Nanobody variants against the FDX-ACB domain of Rickettsia typhi phenylalanine--tRNA ligase

The target is the FDX-ACB domain of the phenylalanine--tRNA ligase beta subunit from Rickettsia typhi.

Target sequence: SDFQANFRDYSFIVNQDHRVGEIISYINNFNKNLVKSVMLFDIYSGDKLPEGKKSISIKIELQADDRTLSETDLNAFSQDLVESISQKFQGTLR

Starting nanobody, numbered sequentially along the chain: QVQLVESGGGLVQPGGSLRLSCAASGFNFSKYIMIWVRQPPGKGLEWVSDISSNGKDTTYVDSVEGRFTIIRDNDKKMVYLQMTSLKTEDTAVYYCAKDDIEDDPGKSFHEGQGTQVTVSS

Modelled complex:
Amino acid sequence: SDFQANFRDYSFIVNQDHRVGEIISYINNFNKNLVKSVMLFDIYSGDKLPEGKKSISIKIELQADDRTLSETDLNAFSQDLVESISQKFQGTLR
Amino acid sequence: QVQLVESGGGLVQPGGSLRLSCAASGFNFSKYIMIWVRQPPGKGLEWVSDISSNGKDTTYVDSVEGRFTIIRDNDKKMVYLQMTSLKTEDTAVYYCAKDDIEDDPGKSFHEGQGTQVTVSS
């Protein structure tokens, strides 16, 4: 694409029994038009989370083929992603 | 202390094969989901594959599906990544990691030195 990429970081709290790959595969397919890559930079389970939970920290590369994404576009994507993760995995934004 | 030691990397031509190994010690290996991640030159970590604690469920990033196979041996405390049909974009340092569902505060989720895979003509 000739248009600028944008990167957004997310940390989701999910039940520990969800595999990281399930979540990453879901996000890669969530919006194939915008999601160009998902980078994993942390998995945490410890005292600061509720029992049975883990935190998965990712960076998502967002890029459209036909325009540069605006801040409004990025915020809408984030809202849609957070809602989708909540519905699919009962996950919450950390 | 948790230890993960990756090995089996090397220089290989496109279309070639390698089998990576990860020897685990210092934790109850059979209770954890295990993962492979990789770091291409100058880039961040990319998740590659995971395998459930009993070995029955596996997931792969789309770009390696059909070419890579993750395998575990709970008796030997080993995880493997069988790679075939290697491409230049597979060039990276590969790390194994546990999908940490227990207490491991203050540490990177990948512990080992990694193993270098270079796919070049």

All structures and effects described here are computed predictions, and none has been measured in an experiment.

The first design carries Phe109Pro, and predicted affinity falls sharply against the starting nanobody, which serves as the reference until a design improves on it. The binder's Phe109 lies against a target strand, touching Leu40, Phe41, Asp42 and Ile43. With proline, no reliable complex is predicted. Proline removes the broad ring and restricts the backbone, and either change could spoil the fit.

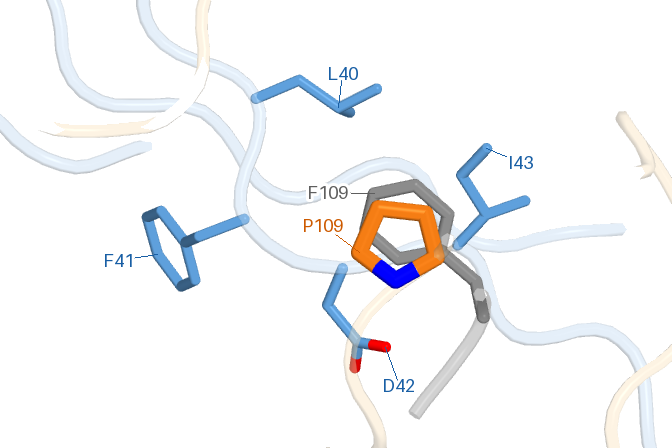
Phe109Pro beside target Leu40 to Ile43, with the old side chain gray, the new one orange and target residues blue. Dashes in these pictures mark polar contacts in a single prediction; the text counts only contacts that most of the models share.

Asp50Lys + Pro105Trp greatly reduces predicted binding. The binder's Asp50 forms a salt bridge with target Arg19 and a hydrogen bond to the backbone of target Gly21, while Pro105 only grazes target Tyr44. The variant's placement is uncertain. Lysine could repel the arginine, but the bulky tryptophan may also contribute.

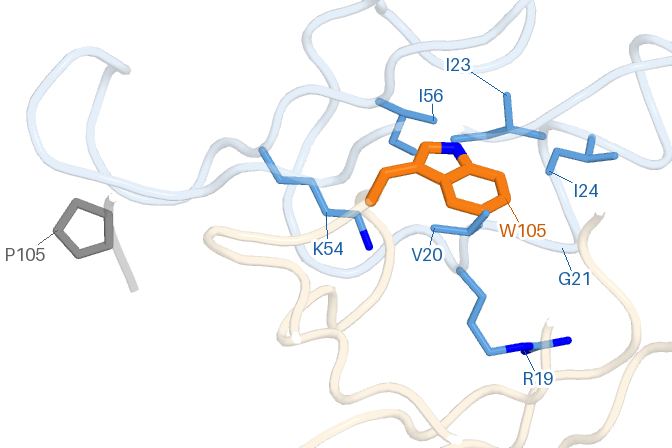
Pro105Trp, overlaid on the reference pose, with target residues including Arg19, Ile24 and Lys54.

With Asp50Gln + Phe109Leu, computed binding goes down steeply. The binder gives up both the charge that pairs with target Arg19 and the ring that covers the target strand, and no dependable binding mode emerges. This design alone cannot separate the two losses.

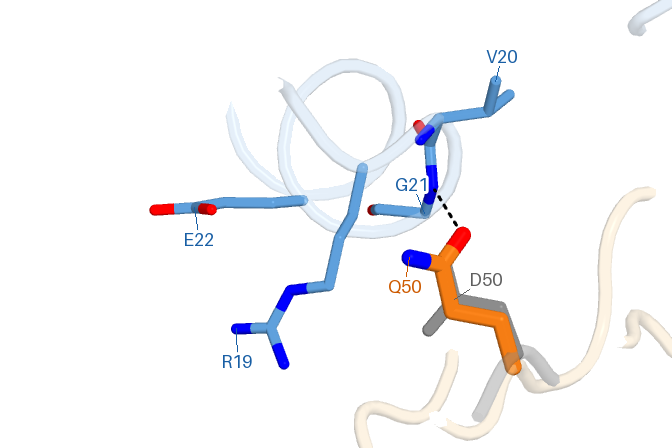
Asp50Gln with target Arg19 to Glu22.

Asp57Glu + Thr59Asp leaves predicted binding essentially unchanged and is not kept. Both new side chains form salt bridges with target Arg19, replacing a marginal contact from Asp57 and a hydrogen bond from Thr59. Binder Trp47 gains contact with target Val20 and Leu40, while binder Glu102 loses its backbone hydrogen bond to target Ser45. Extra acidic partners seem to add little for an arginine that is already paired.

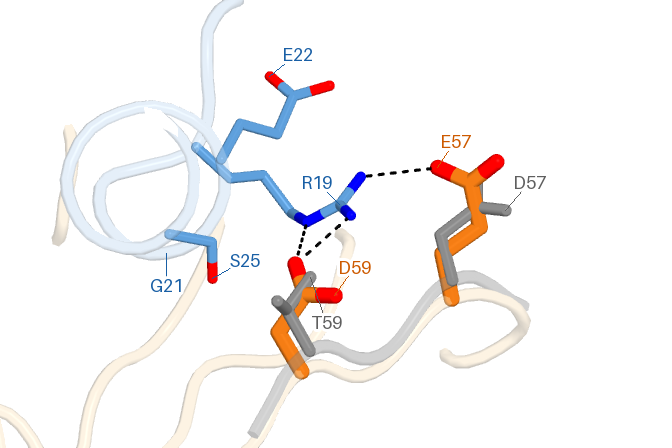
Asp57Glu + Thr59Asp with target Arg19, Gly21, Glu22 and Ser25.

Asp104Ser makes no appreciable difference to predicted affinity. The aspartate only brushes target Ser45 and the serine has no consistent partner, so little appears to be at stake here.

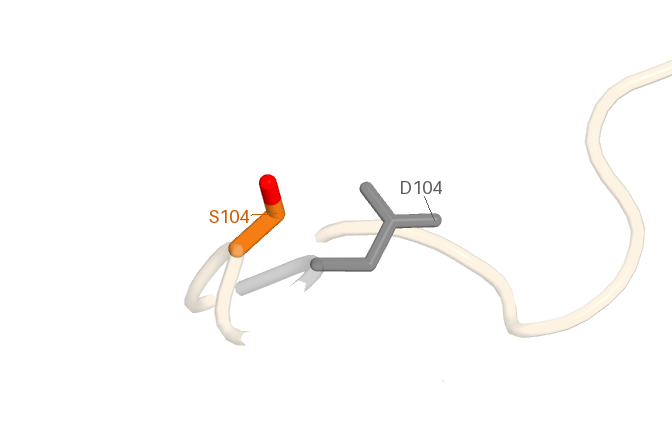
Asp104Ser, with no target residue near enough to show.

Asp50Thr + Asp104Asn is expected to reduce affinity severely. Threonine cannot keep the salt bridge to target Arg19, and the complex becomes uncertain. Since binder position 104 tolerates serine, losing Asp50 is the likelier cause, although neither mutation is tested alone.

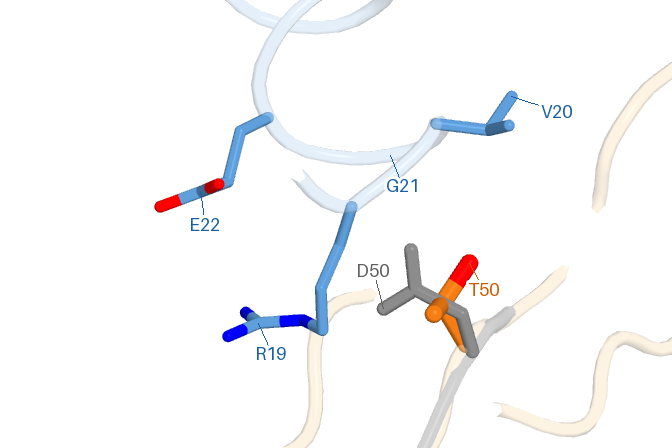
Asp50Thr, overlaid on the reference pose, with target Arg19 to Glu22.

For Phe109Leu alone, predicted affinity decreases. The binder is no longer placed reliably, perhaps because leucine offers the target strand less surface than this reference needs. The drop is smaller than with Asp50Gln + Phe109Leu, suggesting that Asp50Gln carries a cost of its own.

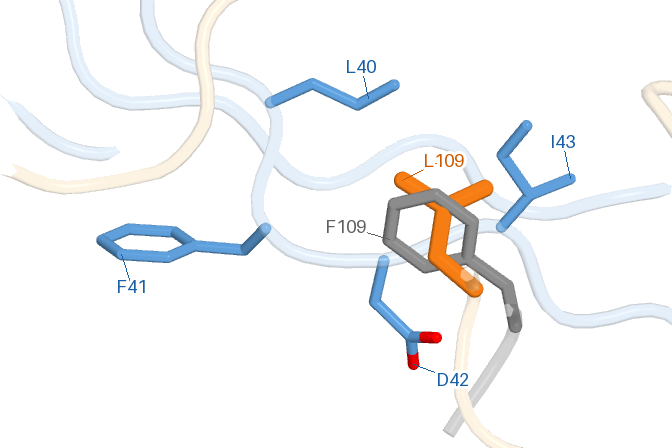
Phe109Leu with target Leu40 to Ile43.

Ile101Glu lowers computed binding. The isoleucine rests against target Gln16, whereas the glutamate variant has no trustworthy pose to inspect. One possibility is that another negative charge is unwelcome in a binder loop already crowded with acids.

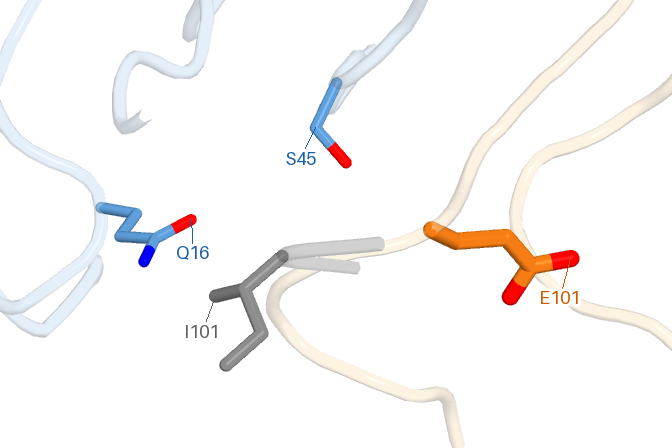
Ile101Glu, overlaid on the reference pose, with target Gln16 and Ser45.

After Asp104Glu, predicted binding stays about level. The faint contact with target Ser45 disappears, as does that between binder Ile101 and target Gln16. Like serine, glutamate finds no lasting partner, consistent with a peripheral position.

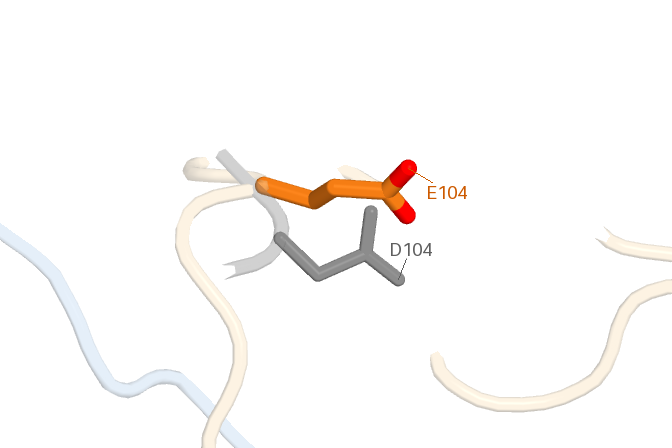
Asp104Glu, with no target residue within drawing range.

Phe109Val brings a large decrease in predicted affinity. The modelled complex is again unreliable. Valine is hydrophobic but short and branched, and probably covers even less of target Leu40 to Ile43 than leucine can.

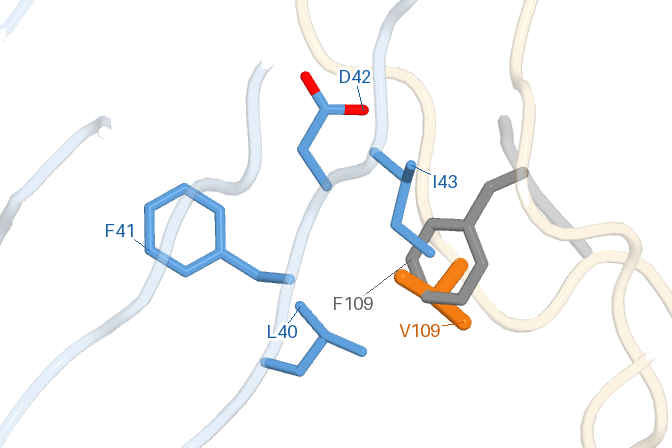
Phe109Val with target Leu40 to Ile43.

Ser52Gln is expected to reduce affinity. The small serine sits just within reach of target Arg19, and a longer side chain might disturb that arginine's pairing with binder Asp50. The variant's pose is too uncertain to confirm this.

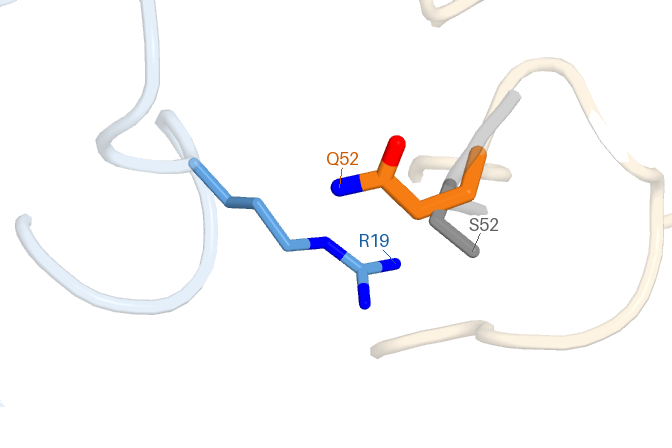
Ser52Gln with target Arg19.

With Ile101Asn, predicted affinity increases greatly, and this design becomes the reference. Where isoleucine leans on target Gln16, asparagine only skims target Ile43 and Ser45, so its own contacts do not explain the gain. Nearby, binder Asp99 gains contact with target Val20 and a backbone hydrogen bond with target Lys54, and binder Asp100 gains a hydrogen bond to target Gln16. The hydrogen bonds from binder Asp50 to target Gly21 and binder Thr59 to target Arg19 are lost. A small, neutral polar residue may let the loop settle in a way that isoleucine and glutamate do not.

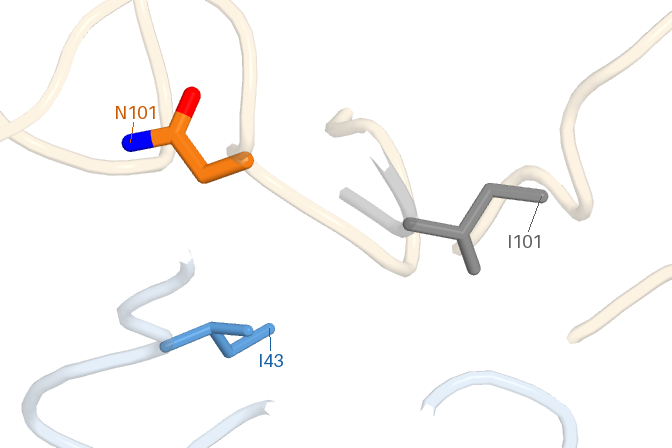
Ile101Asn with target Ile43, the old binder overlaid on the new pose.

Adding Asp100Val improves predicted binding, and the mutation is carried forward. The aspartate hydrogen-bonds to target Gln16 and Ser45, while valine nestles against target Ile43, Ser45 and Lys54. The isoleucine and the lysine's hydrocarbon stem plausibly suit a compact nonpolar partner. Binder Asp50 and Thr59 recover their hydrogen bonds, although Asp99 gives up its recently gained contacts.

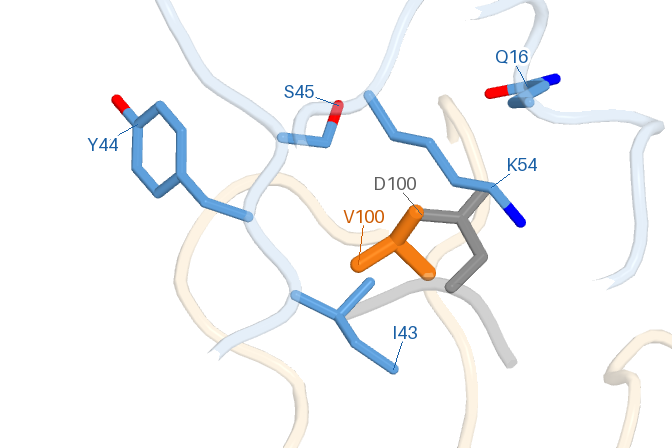
Asp100Val with target Gln16, Ile43, Tyr44, Ser45 and Lys54.

With Glu102Asp + Lys107Ser, computed binding goes up, and both mutations join the reference. Asp102 keeps a backbone hydrogen bond with target Gln16 and adds hydrogen bonds to that residue and the backbone of target Gly52, despite nearing the like charge of target Glu51. Binder position 107 trades contact with target Asp42 for a backbone-to-backbone hydrogen bond with target Ser45. The shorter side chains may let the loop fit more closely, but neither can be credited alone.

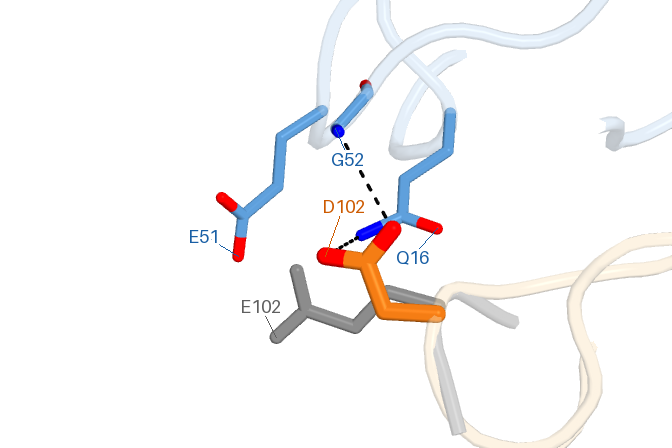
Glu102Asp with target Gln16, Glu51 and Gly52.

Ser108Phe leaves predicted affinity about the same and is set aside. Serine's hydrogen bond to target Asp42 gives way to contact with target Leu40, Asp42 and Ile43, including a backbone hydrogen bond with Ile43. However, binder Phe109 loses touch with Leu40 and Asp42, so the neighboring rings appear to compete for one surface.

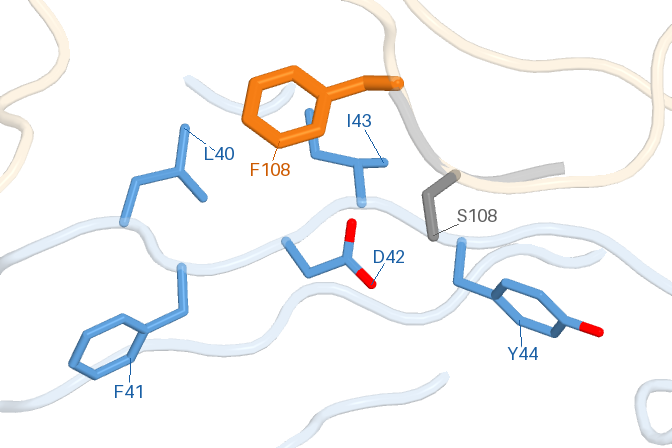
Ser108Phe with target Leu40 to Tyr44.

For Phe109Tyr, computed binding holds steady, and the reference keeps phenylalanine. Tyrosine loses contact with target Leu40 and Phe41 but stays against Asp42 and Ile43, preserving the backbone hydrogen bond that the reference now makes with target Ile43. Either ring seems adequate.

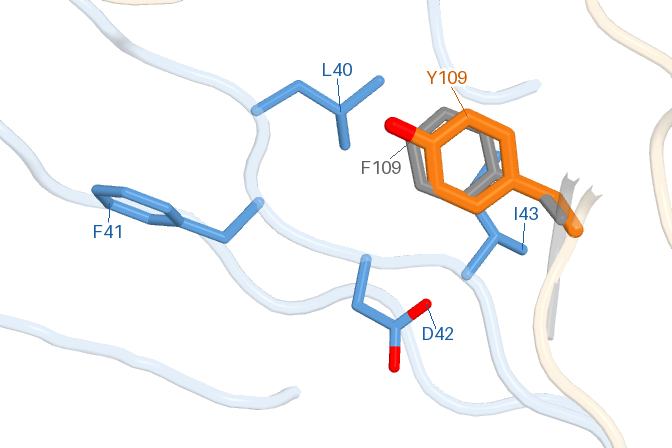
Phe109Tyr with target Leu40 to Ile43.

Asn101Thr + Phe109Leu has little effect on predicted binding, so the reference stands. Threonine, like asparagine, makes only glancing contact with target Gln16 and Ser45. Leucine reaches the same target strand residues as phenylalanine, without the backbone hydrogen bond to Ile43. Phe109Leu is costly in the starting nanobody, so its effect depends on context: the remodelled loop, or the accompanying threonine, may compensate.

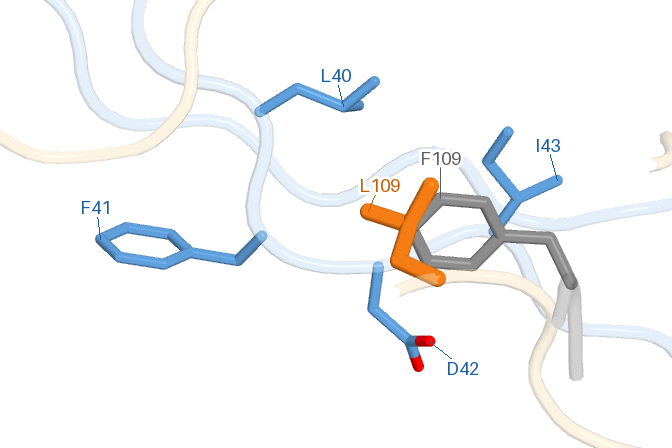
Phe109Leu with target Leu40 to Ile43, the old binder overlaid on the new pose.

Val100Leu + Asn101Glu sharply reduces predicted affinity. Leucine touches target Gln16 and Lys54 but loses valine's contacts with target Ile43, Tyr44 and Ser45. Glu101 gains a backbone hydrogen bond with target Ser45, while binder Asp102 loses a hydrogen bond to target Gln16. Leucine may be too long for the site, and glutamate is also unfavorable at 101 in the starting nanobody, so both could contribute.

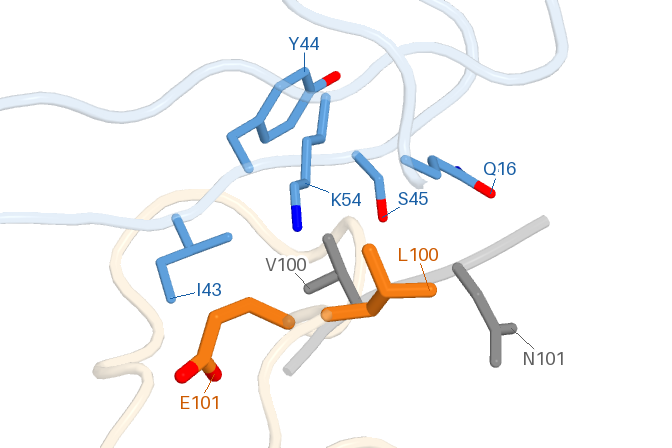
Val100Leu + Asn101Glu with target Gln16, Ile43, Tyr44, Ser45 and Lys54.

The best design overall carries Asp100Val + Ile101Asn + Glu102Asp + Lys107Ser, with a confidently modelled interface and predicted binding far above that of the start.

Final sequence: QVQLVESGGGLVQPGGSLRLSCAASGFNFSKYIMIWVRQPPGKGLEWVSDISSNGKDTTYVDSVEGRFTIIRDNDKKMVYLQMTSLKTEDTAVYYCAKDVNDDDPGSSFHEGQGTQVTVSS

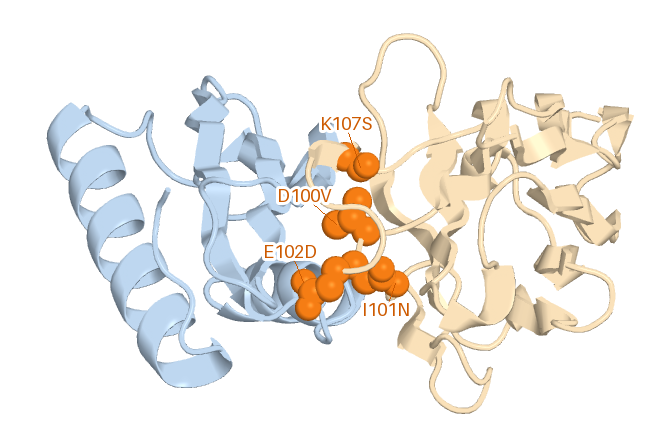
The final complex, with the target pale blue, the binder pale orange and side chains that differ from the start as orange spheres.

The predictions favor a binder that holds two regions of this target. Around target Arg19 and the adjoining helix, they favor aspartate at binder position 50 for the salt bridge, supported by Ile33 and Thr59, with a small serine at 52. Binder Ile35 and Trp47 supply nonpolar surface for target Val20, Gly21 and Ile24.

Along target Leu40 to Ser45, they favor backbone hydrogen bonds from binder Leu45, Gly106, Ser107 and Phe109. An aromatic ring is the safest choice at binder position 109, with leucine tolerated only in the remodelled loop. That loop does best with compact, nonpolar valine at 100 and a small, neutral polar residue at 101, while Asp99 pairs with target Lys54 and Asp102 reaches target Gln16 and Gly52.

On the binder, the predictions argue against replacing Asp50, glutamine at 52, glutamate at 101 (alone or with leucine at 100), and proline or valine at 109. Changes at 104, a second ring at 108 and extra salt bridges to target Arg19 bring no predicted benefit.